A methionine on a target helix, with isoleucine, leucine and valine side chains around it, marks the binding site on this bacterial ligand-binding SRPBCC domain-containing protein.

Target sequence: MKIYHLHKKQNLPISLDIAWDFLSDPKNLKTITPDYMGFHILSGADREMFEGQIIQYIVTPLLGIKTKWVTEITHIKDKEYFVDEQRFGPYALWHHKHFLKAIEGGVEMEDIVDYKIPMGILGQMVHPILVKPKLQEIFDYRTKKLEELFGKY

Starting design, a 69-residue minibinder with three helices: MSISEKIESYLEEIYEFLLENKEKLGVSEEDIEEFYKNLLKYFREFASDSEEGLEKAKALLEFVKKKAQ

Structure prediction before any mutation:
């Protein structure tokens, strides 16, 4: 089965502490997610991020059907990186590493997503036409929104 | 024929092609039906008489045929 990769880097003119506090709070995910996703947290976001944290939310997929997404925060190294993994949701695999590094004049943010589409070979057929472009759009929105909030580096 | 009717015609072609080649692809009729229903829902979200949607439906048909070779 095929595992796909998405890799994005972005620099922002803010301190590491500000970037970490923003990204480590799941309540901020809605701000950097396109409106059409219908992002809504159901539970698990009522305390500071910790390893083993379960966060449940609803996303409304493009087909108009609400889908529950259950995320576990699996790894945290304070102000260096954290990892979230899907436990239930629309992907067969979703593993998202968030890296932060202080740089001259700001912070470097790095996102590495490893994902797998369900439905085997049928899922592989739709990836290049429907899935990959949509994920690019979502992460491009995230990049643009972070620049609106924090400025261009 | 409207752009949306052309799009759905391509999706029907994909469905029929998958059924004809299900054993070669190692997929069941049930999986093909679910896949088709999901495609139809997806394209109806974008099938507002758009040229982009039509290009994607054509590209998907060509890719499905290539993948089966």

All structures, and every gain, loss or lack of change in affinity, are computed rather than measured. Mutations are always in the binder, and each mutant is compared with the parent sequence, the best design up to that point.

The methionine, target M125, initially lies against binder L18 and L25 in helix 1 and F63, V64 and K67 in helix 3. Binder helix 2 reaches target M119, L122, V126 and L130, along with a target loop carrying L62, L63 and I65.

The first mutant combines L to F at position 18, L to F at position 39 and K to Y at position 67, and is predicted to bind far more weakly. In the parent, L18 meets target L122 and M125, L39 grazes V126 and L130, and K67 meets I121 and M125. The mutant cannot be placed reliably, so crowding by the added rings is only a possibility.

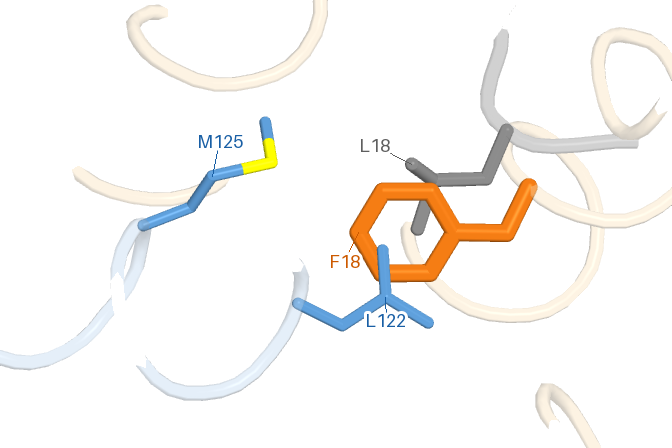
L to F at position 18 beside target L122 and M125, with the old side chain gray, the new one orange and target residues blue. Only one of the repeated predictions is pictured each time, with dashes for its possible hydrogen bonds; only those that persist from model to model count as bonds in the text.

With I to T at position 3 and N to I at position 38, predicted affinity increases. Position 3 makes no lasting target contact. In helix 2, N38 only brushes target L63 and M119, whereas I38 packs against both, although binder K41 leaves target I65. A hydrocarbon probably suits these nonpolar neighbours better than an amide does. Both mutations enter the parent sequence.

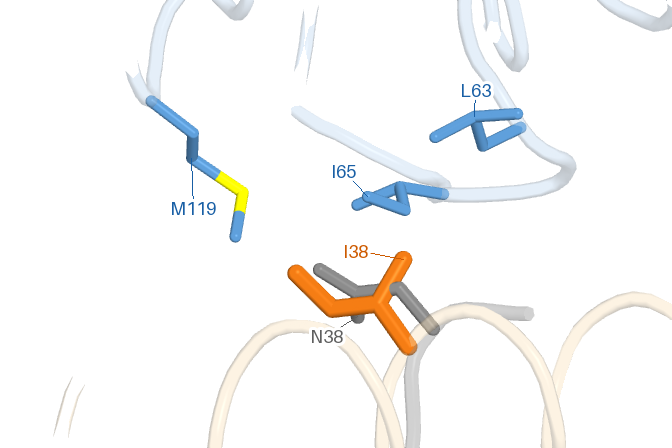
N to I at position 38, with target L63, I65 and M119.

Pairing F to L at position 43 with L to E at position 60 sharply decreases predicted affinity. The parent rests F43 on target L130 and L60 on target V126, while the mutant has no dependable binding mode. Burying a carboxylate against valine would be costly, though the lost ring may also matter.

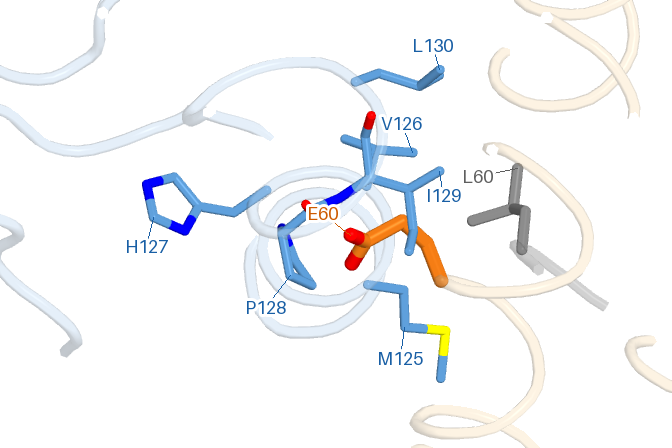
L to E at position 60, overlaid on the parent pose near target V126, I129 and L130.

A mutant carrying Y to V at position 42 and V to F at position 64 is predicted to bind much more weakly. Binder Y42 originally spans target L63 and L130, and V64 touches target M125. The new arrangement is uncertain, but valine may fall short at 42, or phenylalanine may overfill the space at 64.

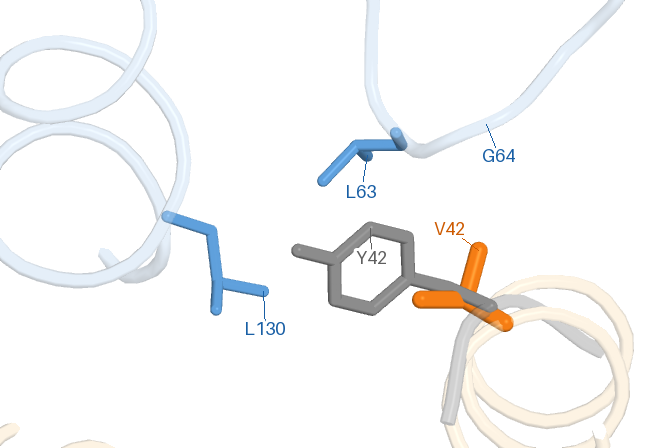
Y to V at position 42, overlaid on the parent pose with target L63, G64 and L130.

Changing F to Q at position 35 and Y to D at position 42 greatly decreases predicted affinity. In the parent, F35 covers target M119, L122 and V126, and Y42 covers L63 and L130. No trustworthy complex emerges, plausibly because polar groups replace much of the hydrophobic face of helix 2.

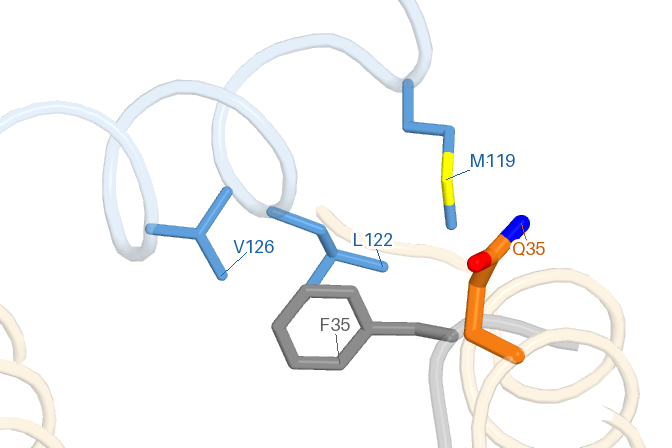
F to Q at position 35, overlaid on the parent pose with target M119, L122 and V126.

With L to Q at position 18 and L to M at position 60, the binder is predicted to bind far more weakly. L18 had contacted target L122 and M125, and L60 target V126; the new contacts are unresolved. Glutamine brings polarity to a greasy patch, and flexible methionine may fit less snugly than leucine.

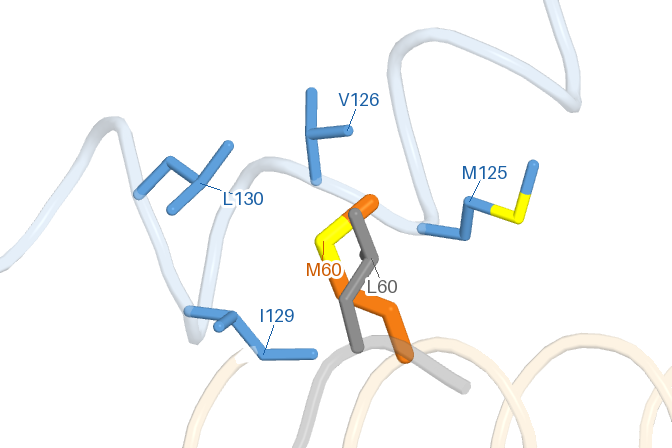
L to M at position 60, with target M125, V126, I129 and L130.

E to D at position 8 and E to Y at position 12 leave predicted affinity about the same. Neither helix 1 position engages the target steadily, before or after mutation, and the parent sequence is retained.

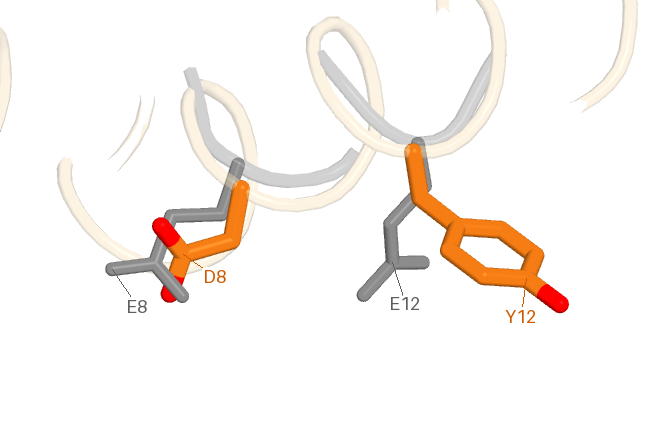
E to D at position 8 and E to Y at position 12, with no target residue close enough to show.

Combining A to F at position 47 with K to F at position 67 increases predicted affinity. Loop position 47 stays off the interface. K67 had lain against target I121 and M125 and hydrogen-bonded to Q124; F67 gives up that bond and packs on all of them. A ring plausibly covers this patch better than a charged chain. Elsewhere, binder Y42 gains target G64, L60 gains target I129, and K56 hydrogen-bonds to the I129 backbone. Both mutations are carried forward.

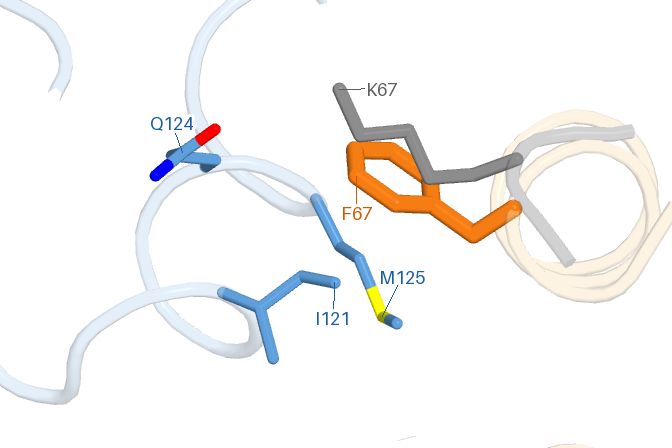
K to F at position 67, with target I121, Q124 and M125.

The next mutant, F to V at position 35 with F to Y at position 43, is predicted to bind much more weakly. Its placement is unreliable. Valine may be too small to replace the ring against target M119, L122 and V126, while tyrosine adds a hydroxyl where F43 met nonpolar target L130.

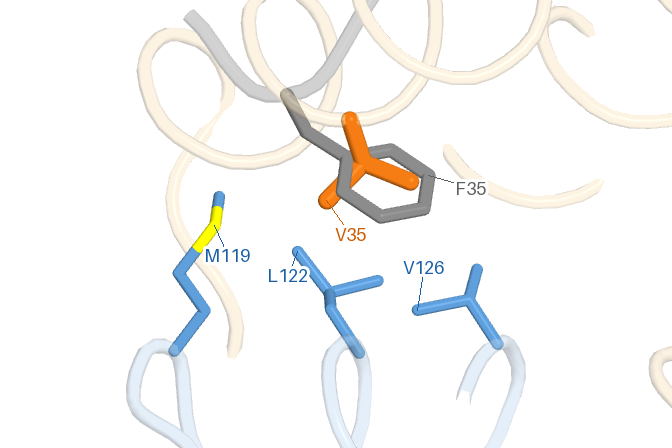
F to V at position 35, with target M119, L122 and V126.

After L to F at position 39 and F to M at position 67, predicted affinity decreases steeply. L39 only skimmed target V126 and L130, while F67 covered target I121, Q124 and M125. The mutant gives no clear geometry. Both mutants containing F39 fare badly, suggesting limited room there, but both also alter position 67.

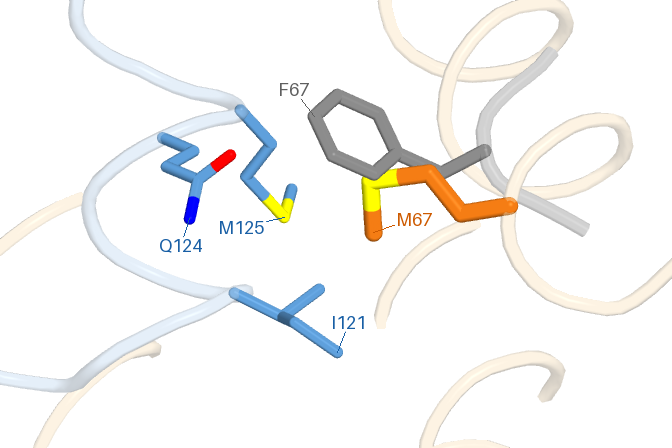
F to M at position 67, with target I121, Q124 and M125.

E to Y at position 12, I to N at position 38 and F to A at position 67 together cause a large decrease in predicted affinity. Y12 remains off the interface. N38 loses target L63 and only grazes M119, while A67 keeps target M125 but loses I121 and Q124. Binder F46 gains target Y36 as K56 leaves target L130. Reduced hydrophobic coverage at 38 and 67 is the likely cost.

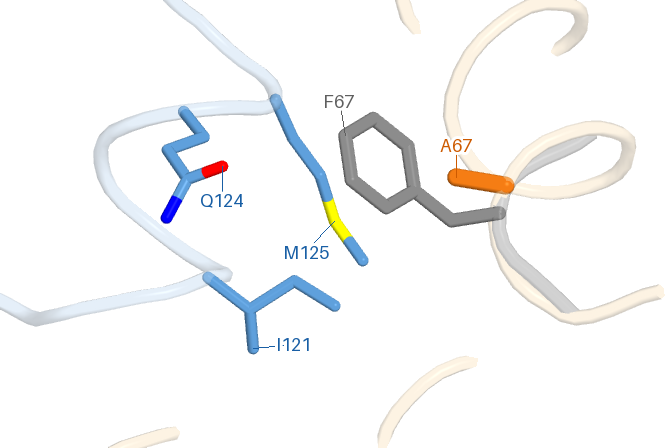
F to A at position 67, with target I121, Q124 and M125.

A binder with F to I at position 35 and Y to M at position 42 is predicted to bind far more weakly. I35 retains target M119 and L122 but misses V126. M42 retains target L63 and L130 and exchanges G64 for L62. New contacts from binder E34 to target M119, and from K41 to target G64 and I65, do not compensate. Aromatic shape, beyond hydrophobicity, seems to matter at one or both positions.

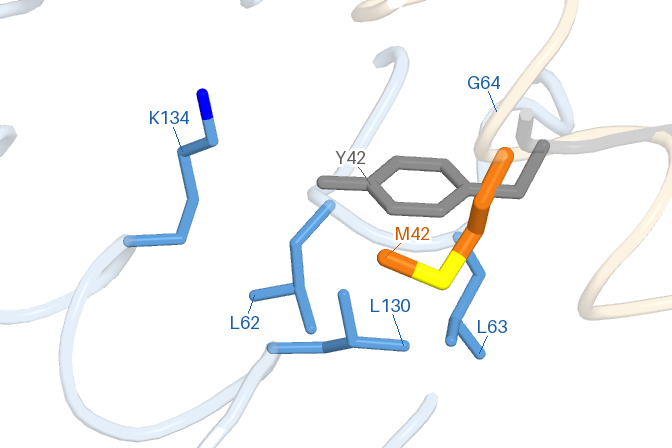
Y to M at position 42, with target L62, L63, G64 and L130.

With Y to E at position 42 and F to Q at position 46, predicted affinity decreases. E42 holds target L63 but loses G64 and L130. Q46 gives up target G64 and just reaches K134, and binder K56 loses target L130. These polar side chains appear less able to bridge the target's loop and helix.

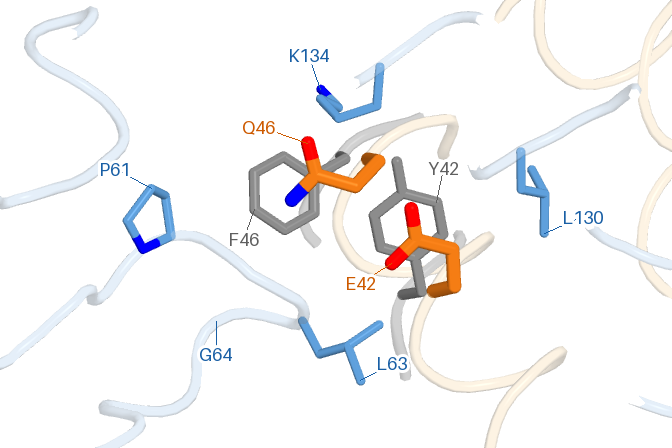
Y to E at position 42 and F to Q at position 46, with target L63, G64, L130 and K134.

Mutating F to L at position 35 and I to N at position 38 strongly decreases predicted affinity. L35 keeps target M119 and L122 but, like isoleucine, misses V126. Position 38 moves from target L63 to I65, the binder shifts, and its K56 loses target L130. The original side chains may jointly hold helix 2 in place.

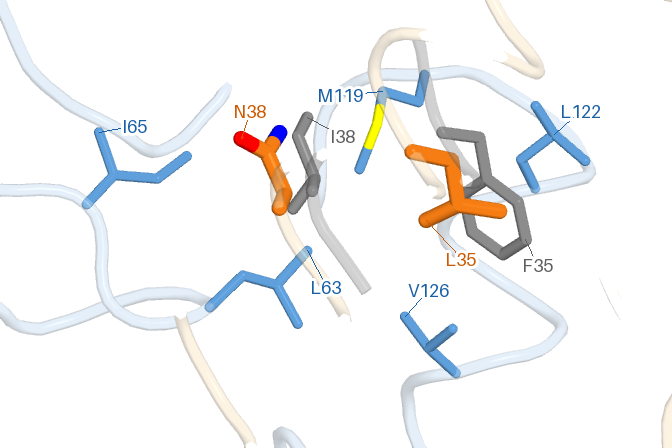
F to L at position 35 and I to N at position 38, with target L63, I65, M119, L122 and V126.

The mutant with E to Y at position 12, F to Y at position 46 and F to N at position 63 is predicted to bind more tightly. Y12 has no stable target contact, and Y46 preserves packing on target G64. In helix 3, F63 had rested on target M125 and P128; N63 instead hydrogen-bonds to the M125 backbone and contacts target I129. An amide with a backbone partner could explain the gain, although it is not tested alone. All three mutations join the parent sequence.

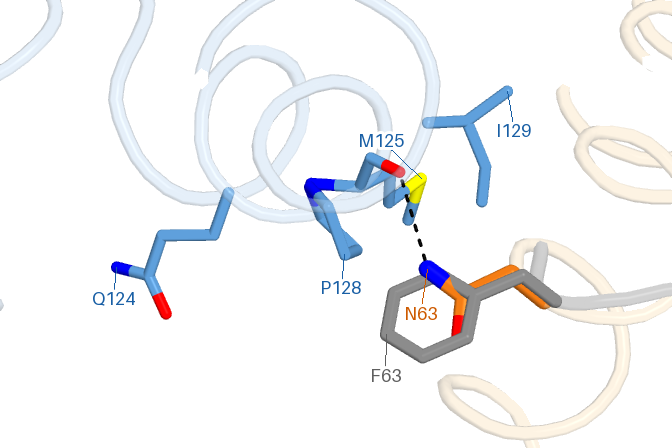
F to N at position 63, with target Q124, M125, P128 and I129.

I to T at position 14 and E to K at position 45 have little effect on predicted affinity. These positions, in helices 1 and 2, lack persistent target contacts in either form. Neither mutation is kept.

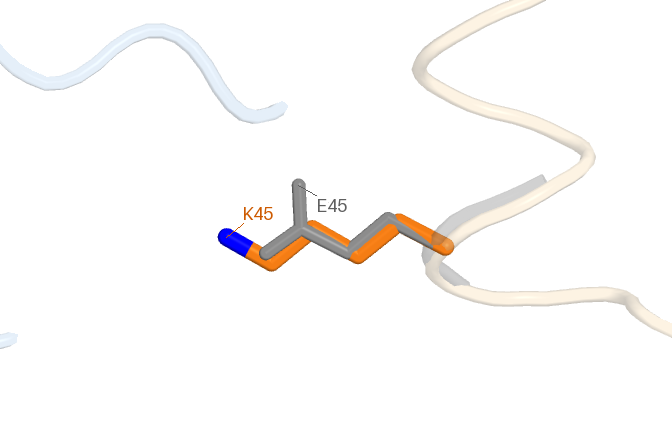
E to K at position 45, with no target residue near enough to draw.

When E to K at position 45 accompanies S to A at position 48, predicted affinity is essentially unchanged. K45 now brushes target G64, apparently too lightly to matter, and loop position 48 stays out of contact. The parent sequence stands.

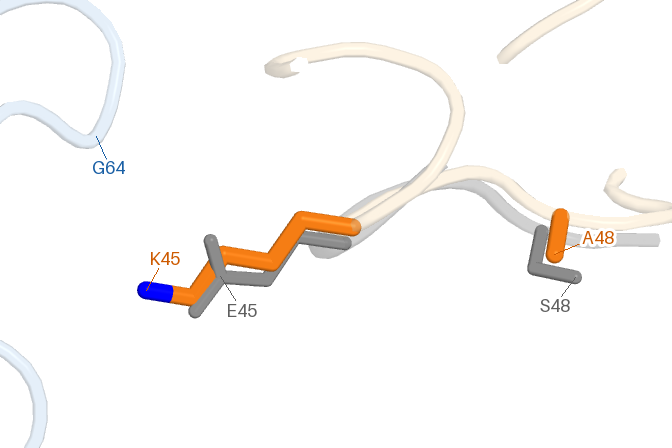
E to K at position 45 and S to A at position 48, with target G64.

A mutant with S to E at position 9, E to A at position 13 and D to N at position 49 is predicted to bind about as tightly as the parent. These charge changes in helix 1 and a loop lie outside the interface and are not adopted.

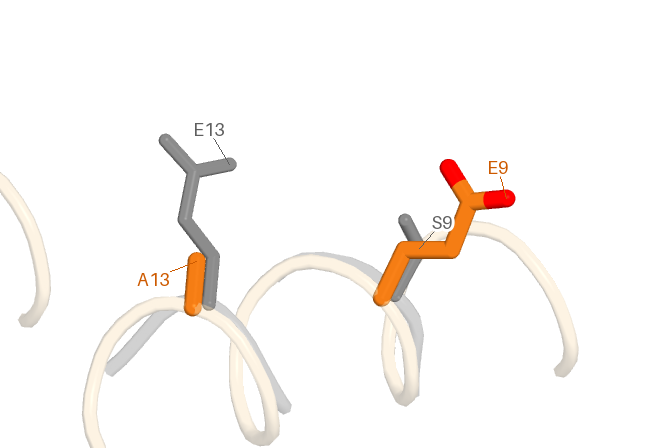
S to E at position 9 and E to A at position 13, with no target residue in range.

With L to F at position 60 and N to F at position 63, predicted affinity decreases sharply. F60 adds target M125 and I129 to the V126 contact of leucine. F63 returns to target M125 and P128, sacrificing the backbone hydrogen bond. Meanwhile binder I38, Y42 and F43 lose target I65, G64 and L130, respectively, suggesting that bulk on helix 3 pries helix 2 away.

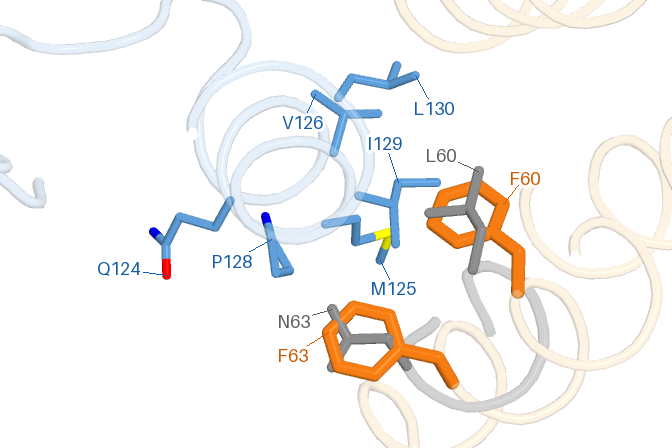
L to F at position 60 and N to F at position 63, with target M125, V126, P128 and I129.

The best design overall carries T3, Y12, I38, Y46, F47, N63 and F67 and is predicted to bind far more tightly than the starting design, with a confidently modelled interface.

Final sequence: MSTSEKIESYLYEIYEFLLENKEKLGVSEEDIEEFYKILLKYFREYFSDSEEGLEKAKALLENVKKFAQ

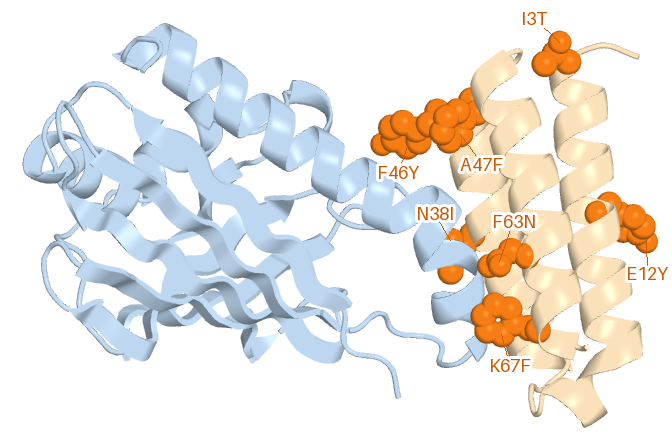
The final complex, with the target pale blue, the binder pale orange and side chains that differ from the start as orange spheres.

For this target, the predictions favor a closely fitted hydrophobic face around target L122, M125 and V126, supplied by aliphatic binder residues L18, L25, V27, L60 and V64. They favor binder rings in F35 against target M119, L122 and V126, in Y42 across L63, G64 and L130, and in F67 against I121, Q124 and M125. Binder F43 adds cover on target L130, while I38 and an aromatic residue at 46 meet the target loop. Polar side chains suit places with backbone partners: binder N63 at target M125, and K56 at target I129.

Because mutations come in groups, individual penalties remain inferences. The predictions argue against smaller or more polar replacements at 35 and 42, alanine or methionine at 67, a return to asparagine at 38, charge at 60, and added rings at 18, 39, 60 or 64. Mutants that only alter positions outside or at the rim of the interface leave predicted affinity about the same.